Designing a nanobody against an Actinomycetes toxin

The target is a toxin from Actinomycetes, possibly a single domain of it: MKVHESARKHGIDPEDAIQAATWSLWIEDLDDDSPARQLRLGFDTHGRLLETVVLVFDSGNELVIHAMPARPQMLDLLP

The starting nanobody, numbered sequentially along its chain, is: EVQLVESGGGLVQPGGSLRLSCAASGFTSSIELMAWYRQAPGKGRELVAGISNGDSINYADSVKGRFTISRDNAKNTLYLQMNSLRPEDTAVYYCAALAREYGGSIRVGHWGQGTLVTVSS

In silico complex, binder last:
């Protein structure tokens, strides 16, 4: 999994974005385009809940294109 | 009904060991990953260790070399062997599992009720 430079605009370290995206507790397909675009919710290395957007290519490669602290309404998606 | 039931928590002295168990039941689809999280008083939930279907394992840096995650796929049971316990390991430990829901377009995490681990002299 790699992190695109565009995912850094909210000051999230790549390590935190990768952990939150890899060990997500919510994954939703945002469209049916290729590559797949997914919204993911997961905890970073500091215990913060992050929302990330991940591209999943046909090869199985993954690219994080967005990462930020989860907005309050995203907490309703967790069980 | 989906359930995750943790057990094995308790009071232990520093340097001691505990083994946590998490029994998963009621899942209608395959579980894609399982993980242990912990939450100390006044803090957020921290990923302690995770294991995926592909046998990928991750540990928090603070527990590497002391904790071992394992899974019995036949029983859908997750384990956490905790050795060389320290006072800073004191927390409620939660089992979590990610599984596909409704039509497969969404994967949702499920949590257990937690089991308390207290490390104190």
């Amino acid at each position: 999994m790699k992190v695109h430079e565009s995912a850094r605009k909210h000051g999230i370290d790549p390590e935190d974005a990768i952990q939150a995206a890899t060990w997500s507790l919510w994954i939703e397909d945002l469209d049916d385009d290729s590559p797949a675009r997914q919204l993911r919710l997961g905890f970073d290395t500091h215990g913060r809940l992050l929302e990330t957007v991940v591209l999943v290519f046909d090869s199985g490669n993954e690219l994080v294109i967005h990462a930020m602290p989860a907005r309050p309404q995203m907490l309703d998606l967790l069980p | 009904e989906v359930q995750l039931v943790e057990s094995g928590g308790g009071l232990v002295q520093p340097g001691g060991s505990l083994r946590l168990s998490c029994a998963a039941s009621g899942f209608t689809s395959s579980i894609e990953l399982m993980a242990w999280y912990r939450q100390a008083p006044g803090k957020g939930r921290e990923l302690v260790a995770g294991i995926s279907n592909g046998d990928s394992i991750n540990y928090a840096d603070s527990v590497k070399g002391r904790f071992t995650i394992s899974r019995d796929n036949a029983k859908n049971t997750l384990y956490l062997q905790m050795n060389s316990l320290r006072p800073e390991d004191t927390a409620v430990y939660y089992c979590a599992a990610l599984a596909r829901e409704y039509g497969g377009s969404i994967r949702v995490g499920h949590w257990g009720q937690g089991t308390l681990v207290t490390v104190s002299s």

None of these binders has been made or assayed; all structures and outcomes are predictions.

The first step, p.Leu98Ser, ranks lower than the starting design. In the binder's CDR3 loop, Leu98 rests against Leu25 and Ile27 of a target strand. Serine is small and polar, so it probably leaves these hydrophobic side chains uncovered, and the variant cannot be placed reliably on the toxin. The starting design remains the template, the best design so far, on which the next replacement is made.

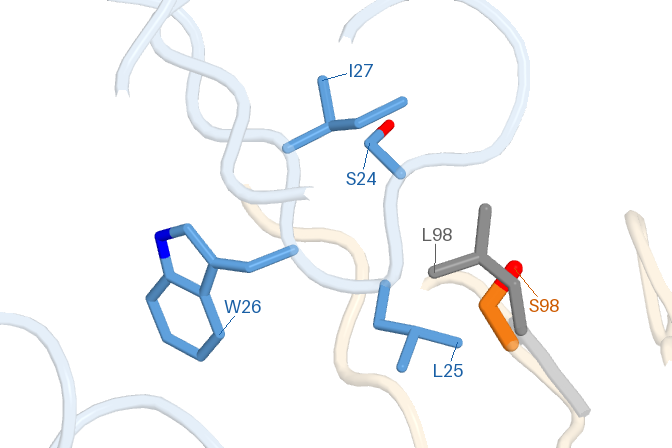
The p.Leu98Ser replacement, with the old side chain in gray, the new one in orange and target residues Ser24 to Ile27 in blue. In every panel, a dashed line is a polar contact in that particular model; the discussion ignores those that don't recur across predictions.

Next, p.Ser56Gly comes out behind in the prediction. Ser56, in CDR2, only grazes target Trp23, yet with glycine the binding arrangement becomes uncertain. So slight a contact does not explain the result, though added loop flexibility might.

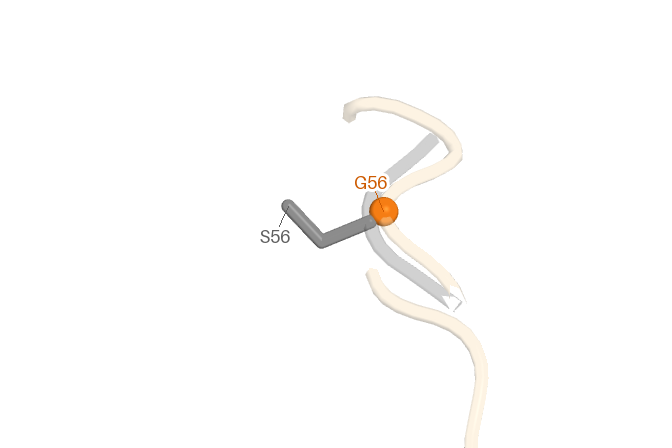
The p.Ser56Gly variant laid onto the template's pose.

The replacement p.Ile106Val leaves the ranking about level and is not kept. Valine is one carbon smaller but meets the same target residues from CDR3, Trp26 and Glu28. Elsewhere, binder Ala96 gains contact with target Leu25, without evident benefit.

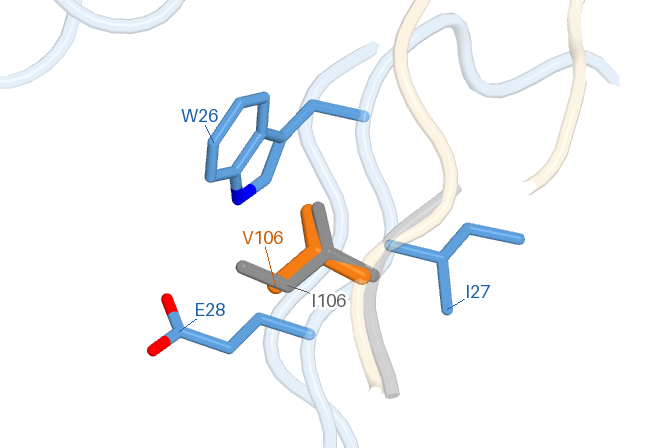
The p.Ile106Val replacement beside target Trp26, Ile27 and Glu28.

For p.Ser56Arg + p.Gly109His, the predicted effect is strongly negative. In the template, Ser56 brushes target Trp23, while Gly109 of CDR3 forms a backbone-to-backbone hydrogen bond with target Leu25. The variant yields no dependable complex. A histidine ring may crowd the paired backbones, but this step cannot separate the two replacements.

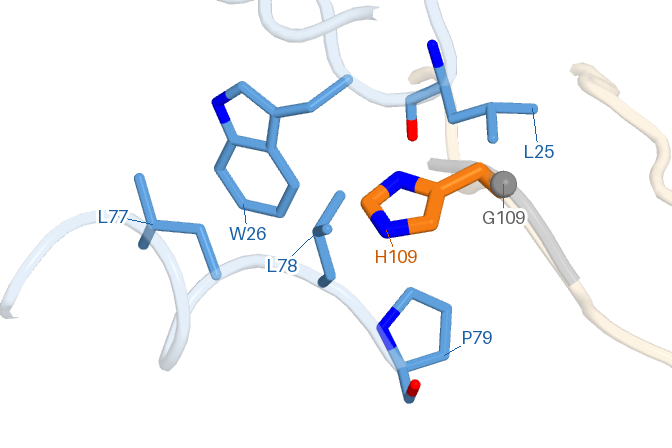
The p.Gly109His replacement laid onto the template's pose, near target Leu25, Trp26 and Pro79.

The pair p.Gly50Leu + p.His110Phe ranks lower. Both original residues make only marginal contact, Gly50 of CDR2 with target Trp23 and His110 of CDR3 with target Pro79. Larger hydrophobic groups could in principle extend such contacts, but here the binder's placement becomes unclear, and either replacement could be responsible.

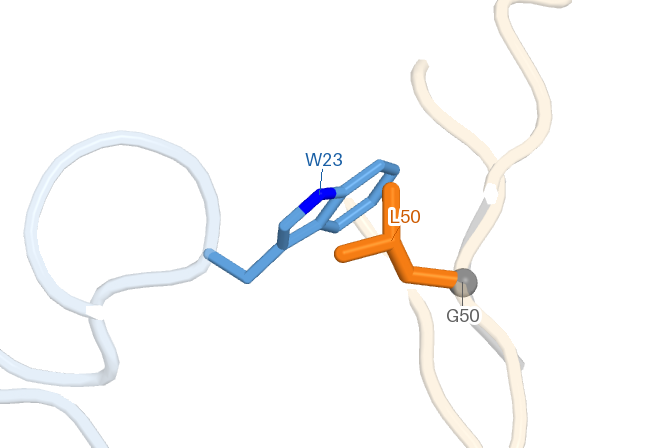
The p.Gly50Leu replacement laid onto the template's pose, with target Trp23.

With p.Ser56Asp + p.Leu98Ile, the design comes out behind. Asp56 has no consistent partner, and Ile98 reaches target Leu25 but no longer Ile27. The binder also shifts, losing the backbone hydrogen bond from its Ser105 to target Asp29 and the contact of its Trp111 with target Pro79. Isoleucine branches closer to the backbone than leucine and may fit less well, although the aspartate could also contribute.

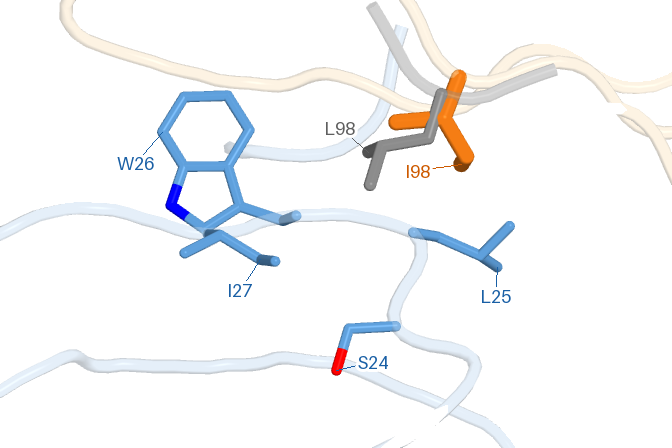
The p.Leu98Ile replacement beside target Ser24 to Ile27.

The charge reversal p.Glu101Lys ranks higher and becomes the template. Neither residue at this CDR3 position holds a lasting contact with the toxin, although nearby binder Ser105 now also nestles against target Asp29. Direct contacts do not account for the gain, which may reflect loop shape or longer-range electrostatics.

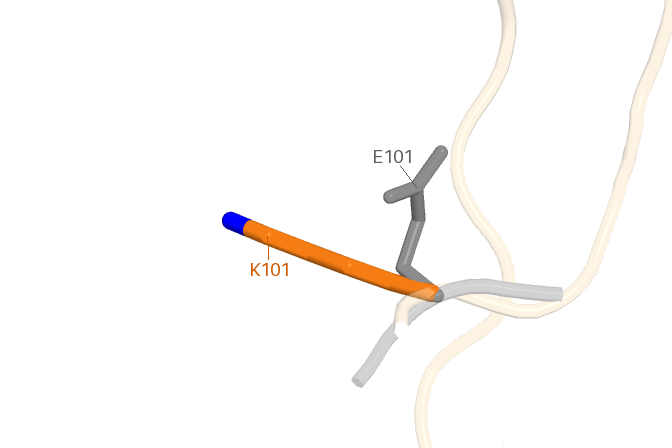
The p.Glu101Lys replacement in close-up.

The predicted effect of p.Asn58Met is positive. In CDR2, Asn58 lies against target Trp23, whereas methionine reaches both Trp23 and Gln19 on a target helix. Its longer, flexible, nonpolar side chain plausibly suits the indole ring better than a polar amide does. Met58 joins Lys101 in the template.

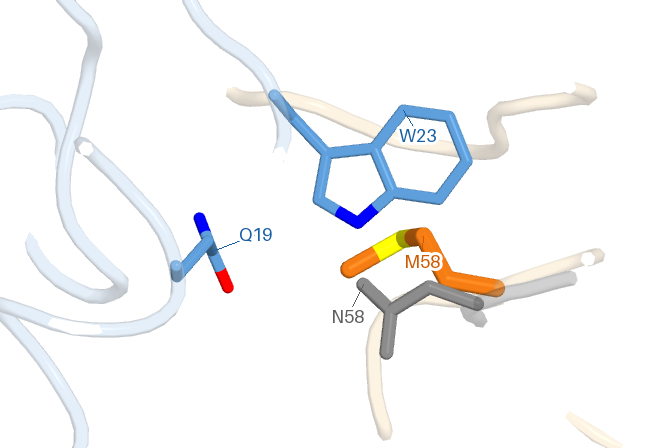
The p.Asn58Met replacement with target Gln19 and Trp23.

After p.Ser56Leu, the ranking is essentially unchanged. Leucine turns serine's glancing touch on target Trp23 into a full contact, which shows that an added contact need not improve a design. The template keeps Ser56.

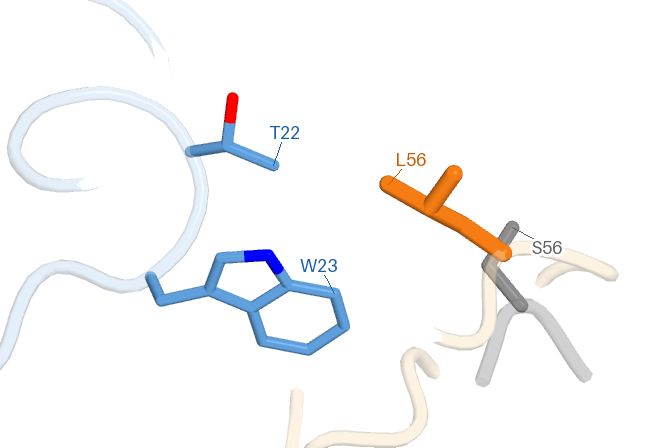
The p.Ser56Leu replacement with target Thr22 and Trp23.

The step p.Gly109Phe comes out far behind. Glycine, which has no side chain, lets the binder's backbone approach target Leu25 closely and hydrogen-bond to it. A phenyl ring probably obstructs that approach, and the variant has no convincing binding mode.

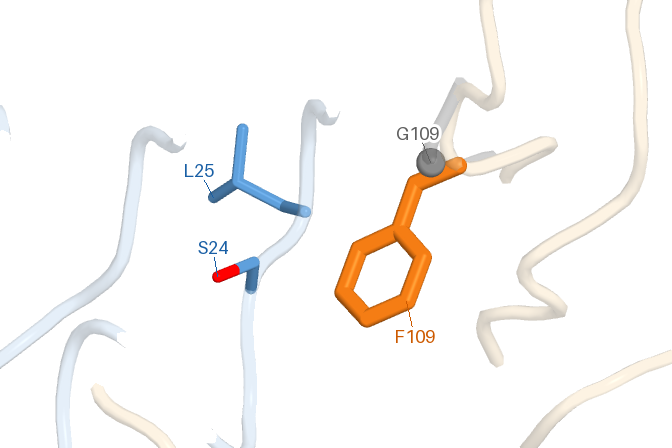
The p.Gly109Phe replacement with target Ser24 and Leu25.

At the same position, p.Gly109Leu ranks far lower. Again no trustworthy complex emerges. An aliphatic side chain thus fares as poorly as an aromatic one beside the hydrogen bond to target Leu25, suggesting that the difficulty is not peculiar to rings.

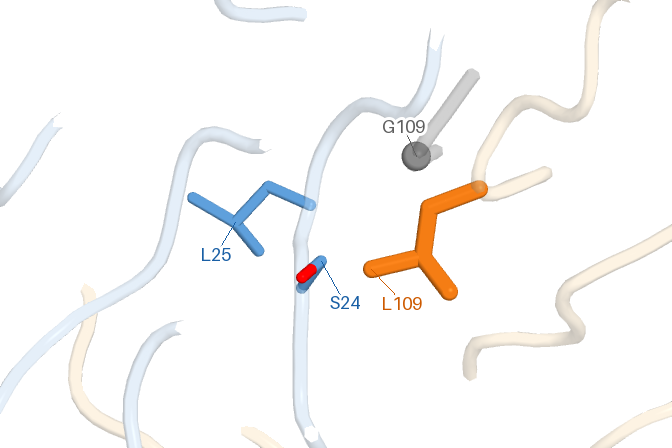
The p.Gly109Leu replacement with target Ser24 and Leu25.

Repeated on the current template, p.Ile106Val comes out about even. Valine preserves the contacts with target Trp26 and Glu28, while binder Ser105 loses its backbone hydrogen bond to target Asp29 at little apparent cost. Ile106 stays.

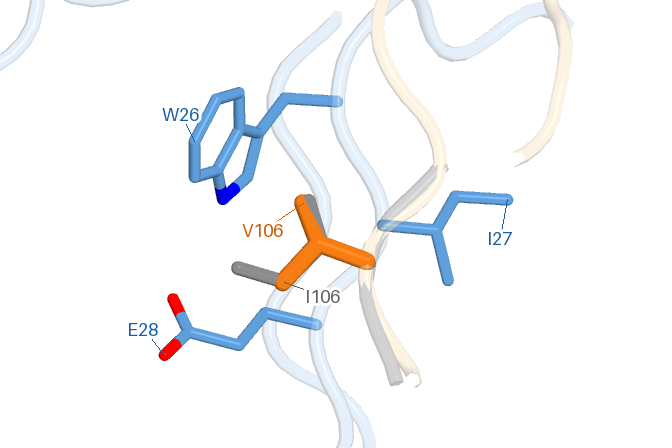
The p.Ile106Val replacement with target Trp26 to Glu28.

On its own, p.Gly50Leu has a strongly negative predicted effect. Gly50 sits at the fringe of target Trp23, which binder Leu33, Leu47 and Met58 already surround. With leucine, the binder finds no well-defined position. The glycine probably leaves room that the tryptophan or its neighbours need.

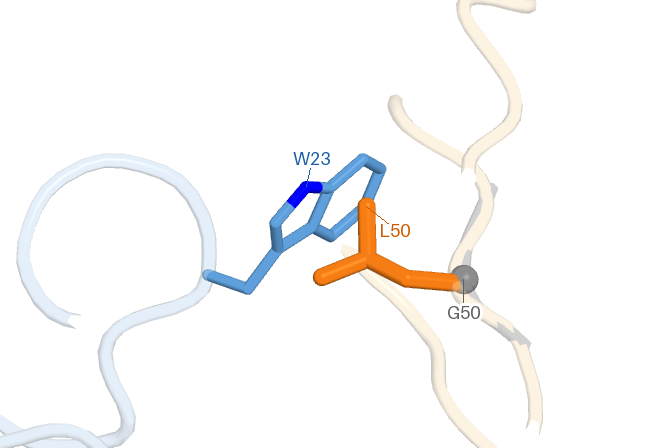
The p.Gly50Leu variant laid onto the template's pose, beside target Trp23.

The combination p.Ser52Val + p.Ile106Lys ranks lower. Val52 in CDR2 contacts target Trp23 as serine does, and Lys106 keeps the contacts with target Trp26 and Glu28 while adding a salt bridge to the latter. However, binder Met58 loses target Gln19, and binder Ser105 loses its backbone bond to target Asp29. The new charge pair apparently fails to offset the costs, which cannot be assigned to either replacement alone.

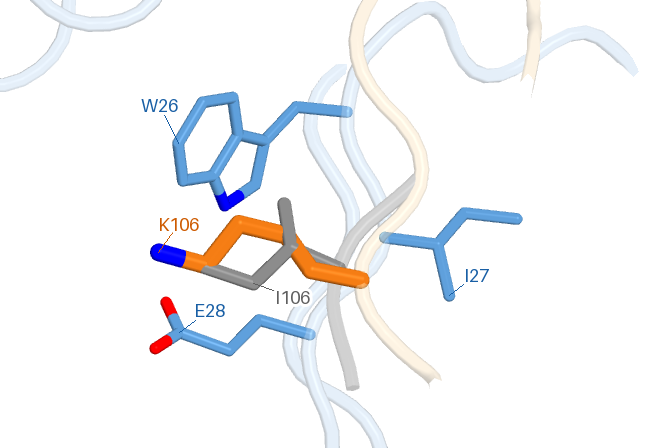
The p.Ile106Lys replacement with target Trp26 to Glu28.

With p.Leu33Ile + p.Ile106Leu, the design comes out ahead, and both replacements enter the template. Ile33 in CDR1 still meets target Trp23, and Leu106 still meets target Trp26 and Glu28. Binder Leu98 now also reaches target Ser24, and binder Ser105 trades its backbone-to-backbone bond with target Asp29 for another hydrogen bond to that residue. Moving a branch point preserves size and hydrophobicity, so the gain may come from a finer fit, though each replacement's share is unknown.

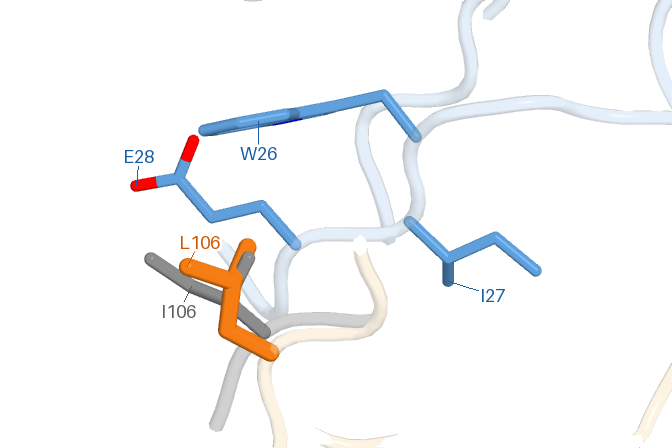
The p.Ile106Leu replacement with target Trp26 to Glu28.

The predicted effect of p.Leu98Val is negative. Leucine spans target Ser24, Leu25 and Ile27, while valine retains only Leu25. Hydrophobic character alone seems insufficient without the reach to cover this patch.

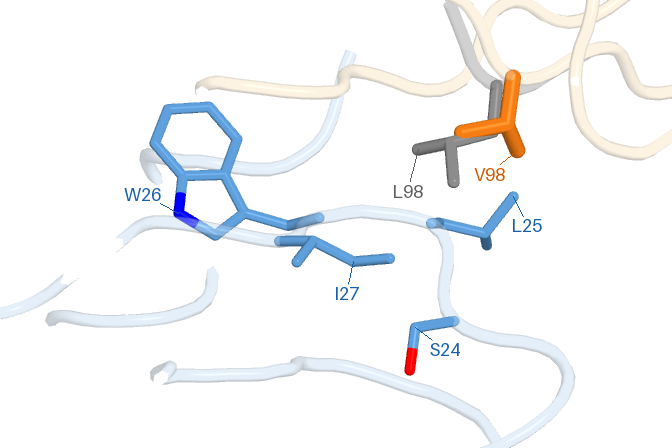
The p.Leu98Val replacement beside target Ser24 to Ile27.

The step p.Leu98Phe ranks far lower. Leucine's fit against target Ser24, Leu25 and Ile27 gives way to a poorly defined complex, perhaps because the ring is too bulky and rigid. Together with serine and valine, this suggests a site selective for both size and shape.

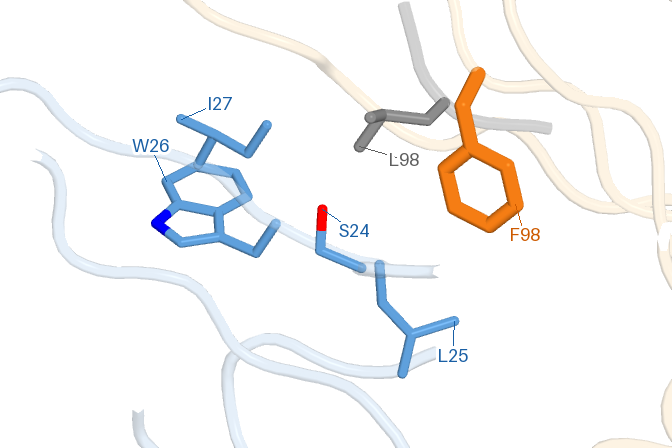
The p.Leu98Phe replacement beside target Ser24 to Ile27.

The pair p.Ile33Leu + p.Gly50Arg comes out far behind in the prediction. Both positions face target Trp23 in the template, and the variant cannot be positioned with any certainty. Since earlier templates accommodate Leu33, the likelier cause is a long, charged arginine in the space glycine leaves, although the step does not isolate it.

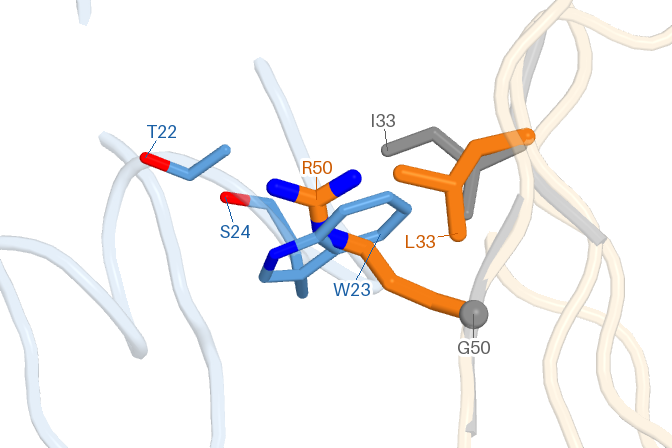
The p.Ile33Leu + p.Gly50Arg variant laid onto the template's pose, with target Thr22, Trp23 and Ser24.

For p.Gly109Ala, the predicted effect is large and negative. Just one added methyl group, on the residue that hydrogen-bonds to target Leu25, leaves the binding mode unresolved. Position 109 probably has no room for a side chain, or needs a backbone conformation that only glycine readily adopts.

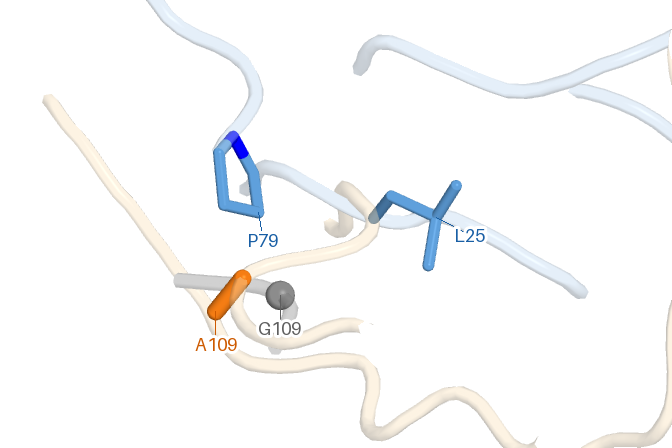
The p.Gly109Ala variant laid onto the template's pose, with target Leu25 and Pro79.

The best design overall carries p.Leu33Ile + p.Asn58Met + p.Glu101Lys + p.Ile106Leu. It ranks far higher than the start, and its interface is predicted with confidence. Its sequence is: EVQLVESGGGLVQPGGSLRLSCAASGFTSSIEIMAWYRQAPGKGRELVAGISNGDSIMYADSVKGRFTISRDNAKNTLYLQMNSLRPEDTAVYYCAALARKYGGSLRVGHWGQGTLVTVSS

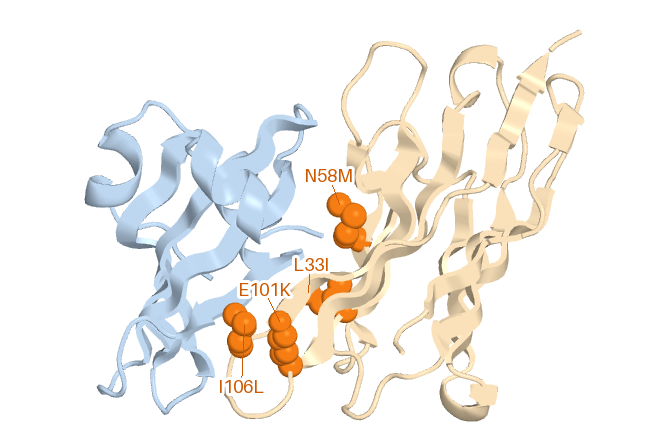
The final complex, with the target in pale blue, the binder in pale orange and the side chains that differ from the start as orange spheres.

The predictions favor a binder whose CDR3 pairs with the toxin's strand, through backbone hydrogen bonds from binder Arg107 and Gly109 to target Ile27 and Leu25, respectively. Nonpolar side chains flank this pairing. Leucine is preferred at binder position 98, over target Ser24, Leu25 and Ile27, while a medium-sized aliphatic residue at 106 joins binder Val108 against target Trp26. Framework residues Tyr37 and Trp111, never varied here, cover target Leu25 and Phe43.

They also favor a largely hydrophobic cradle for target Trp23, formed by binder Ile33, Leu47, Ser52 and Met58, with Leu47 and Met58 extending to target Gln19. Lysine is preferred to glutamate at binder position 101, despite having no steady partner. The binder changes to avoid are any side chain at 109, a bulky one at 50, a smaller or aromatic one at 98, and glycine at 56.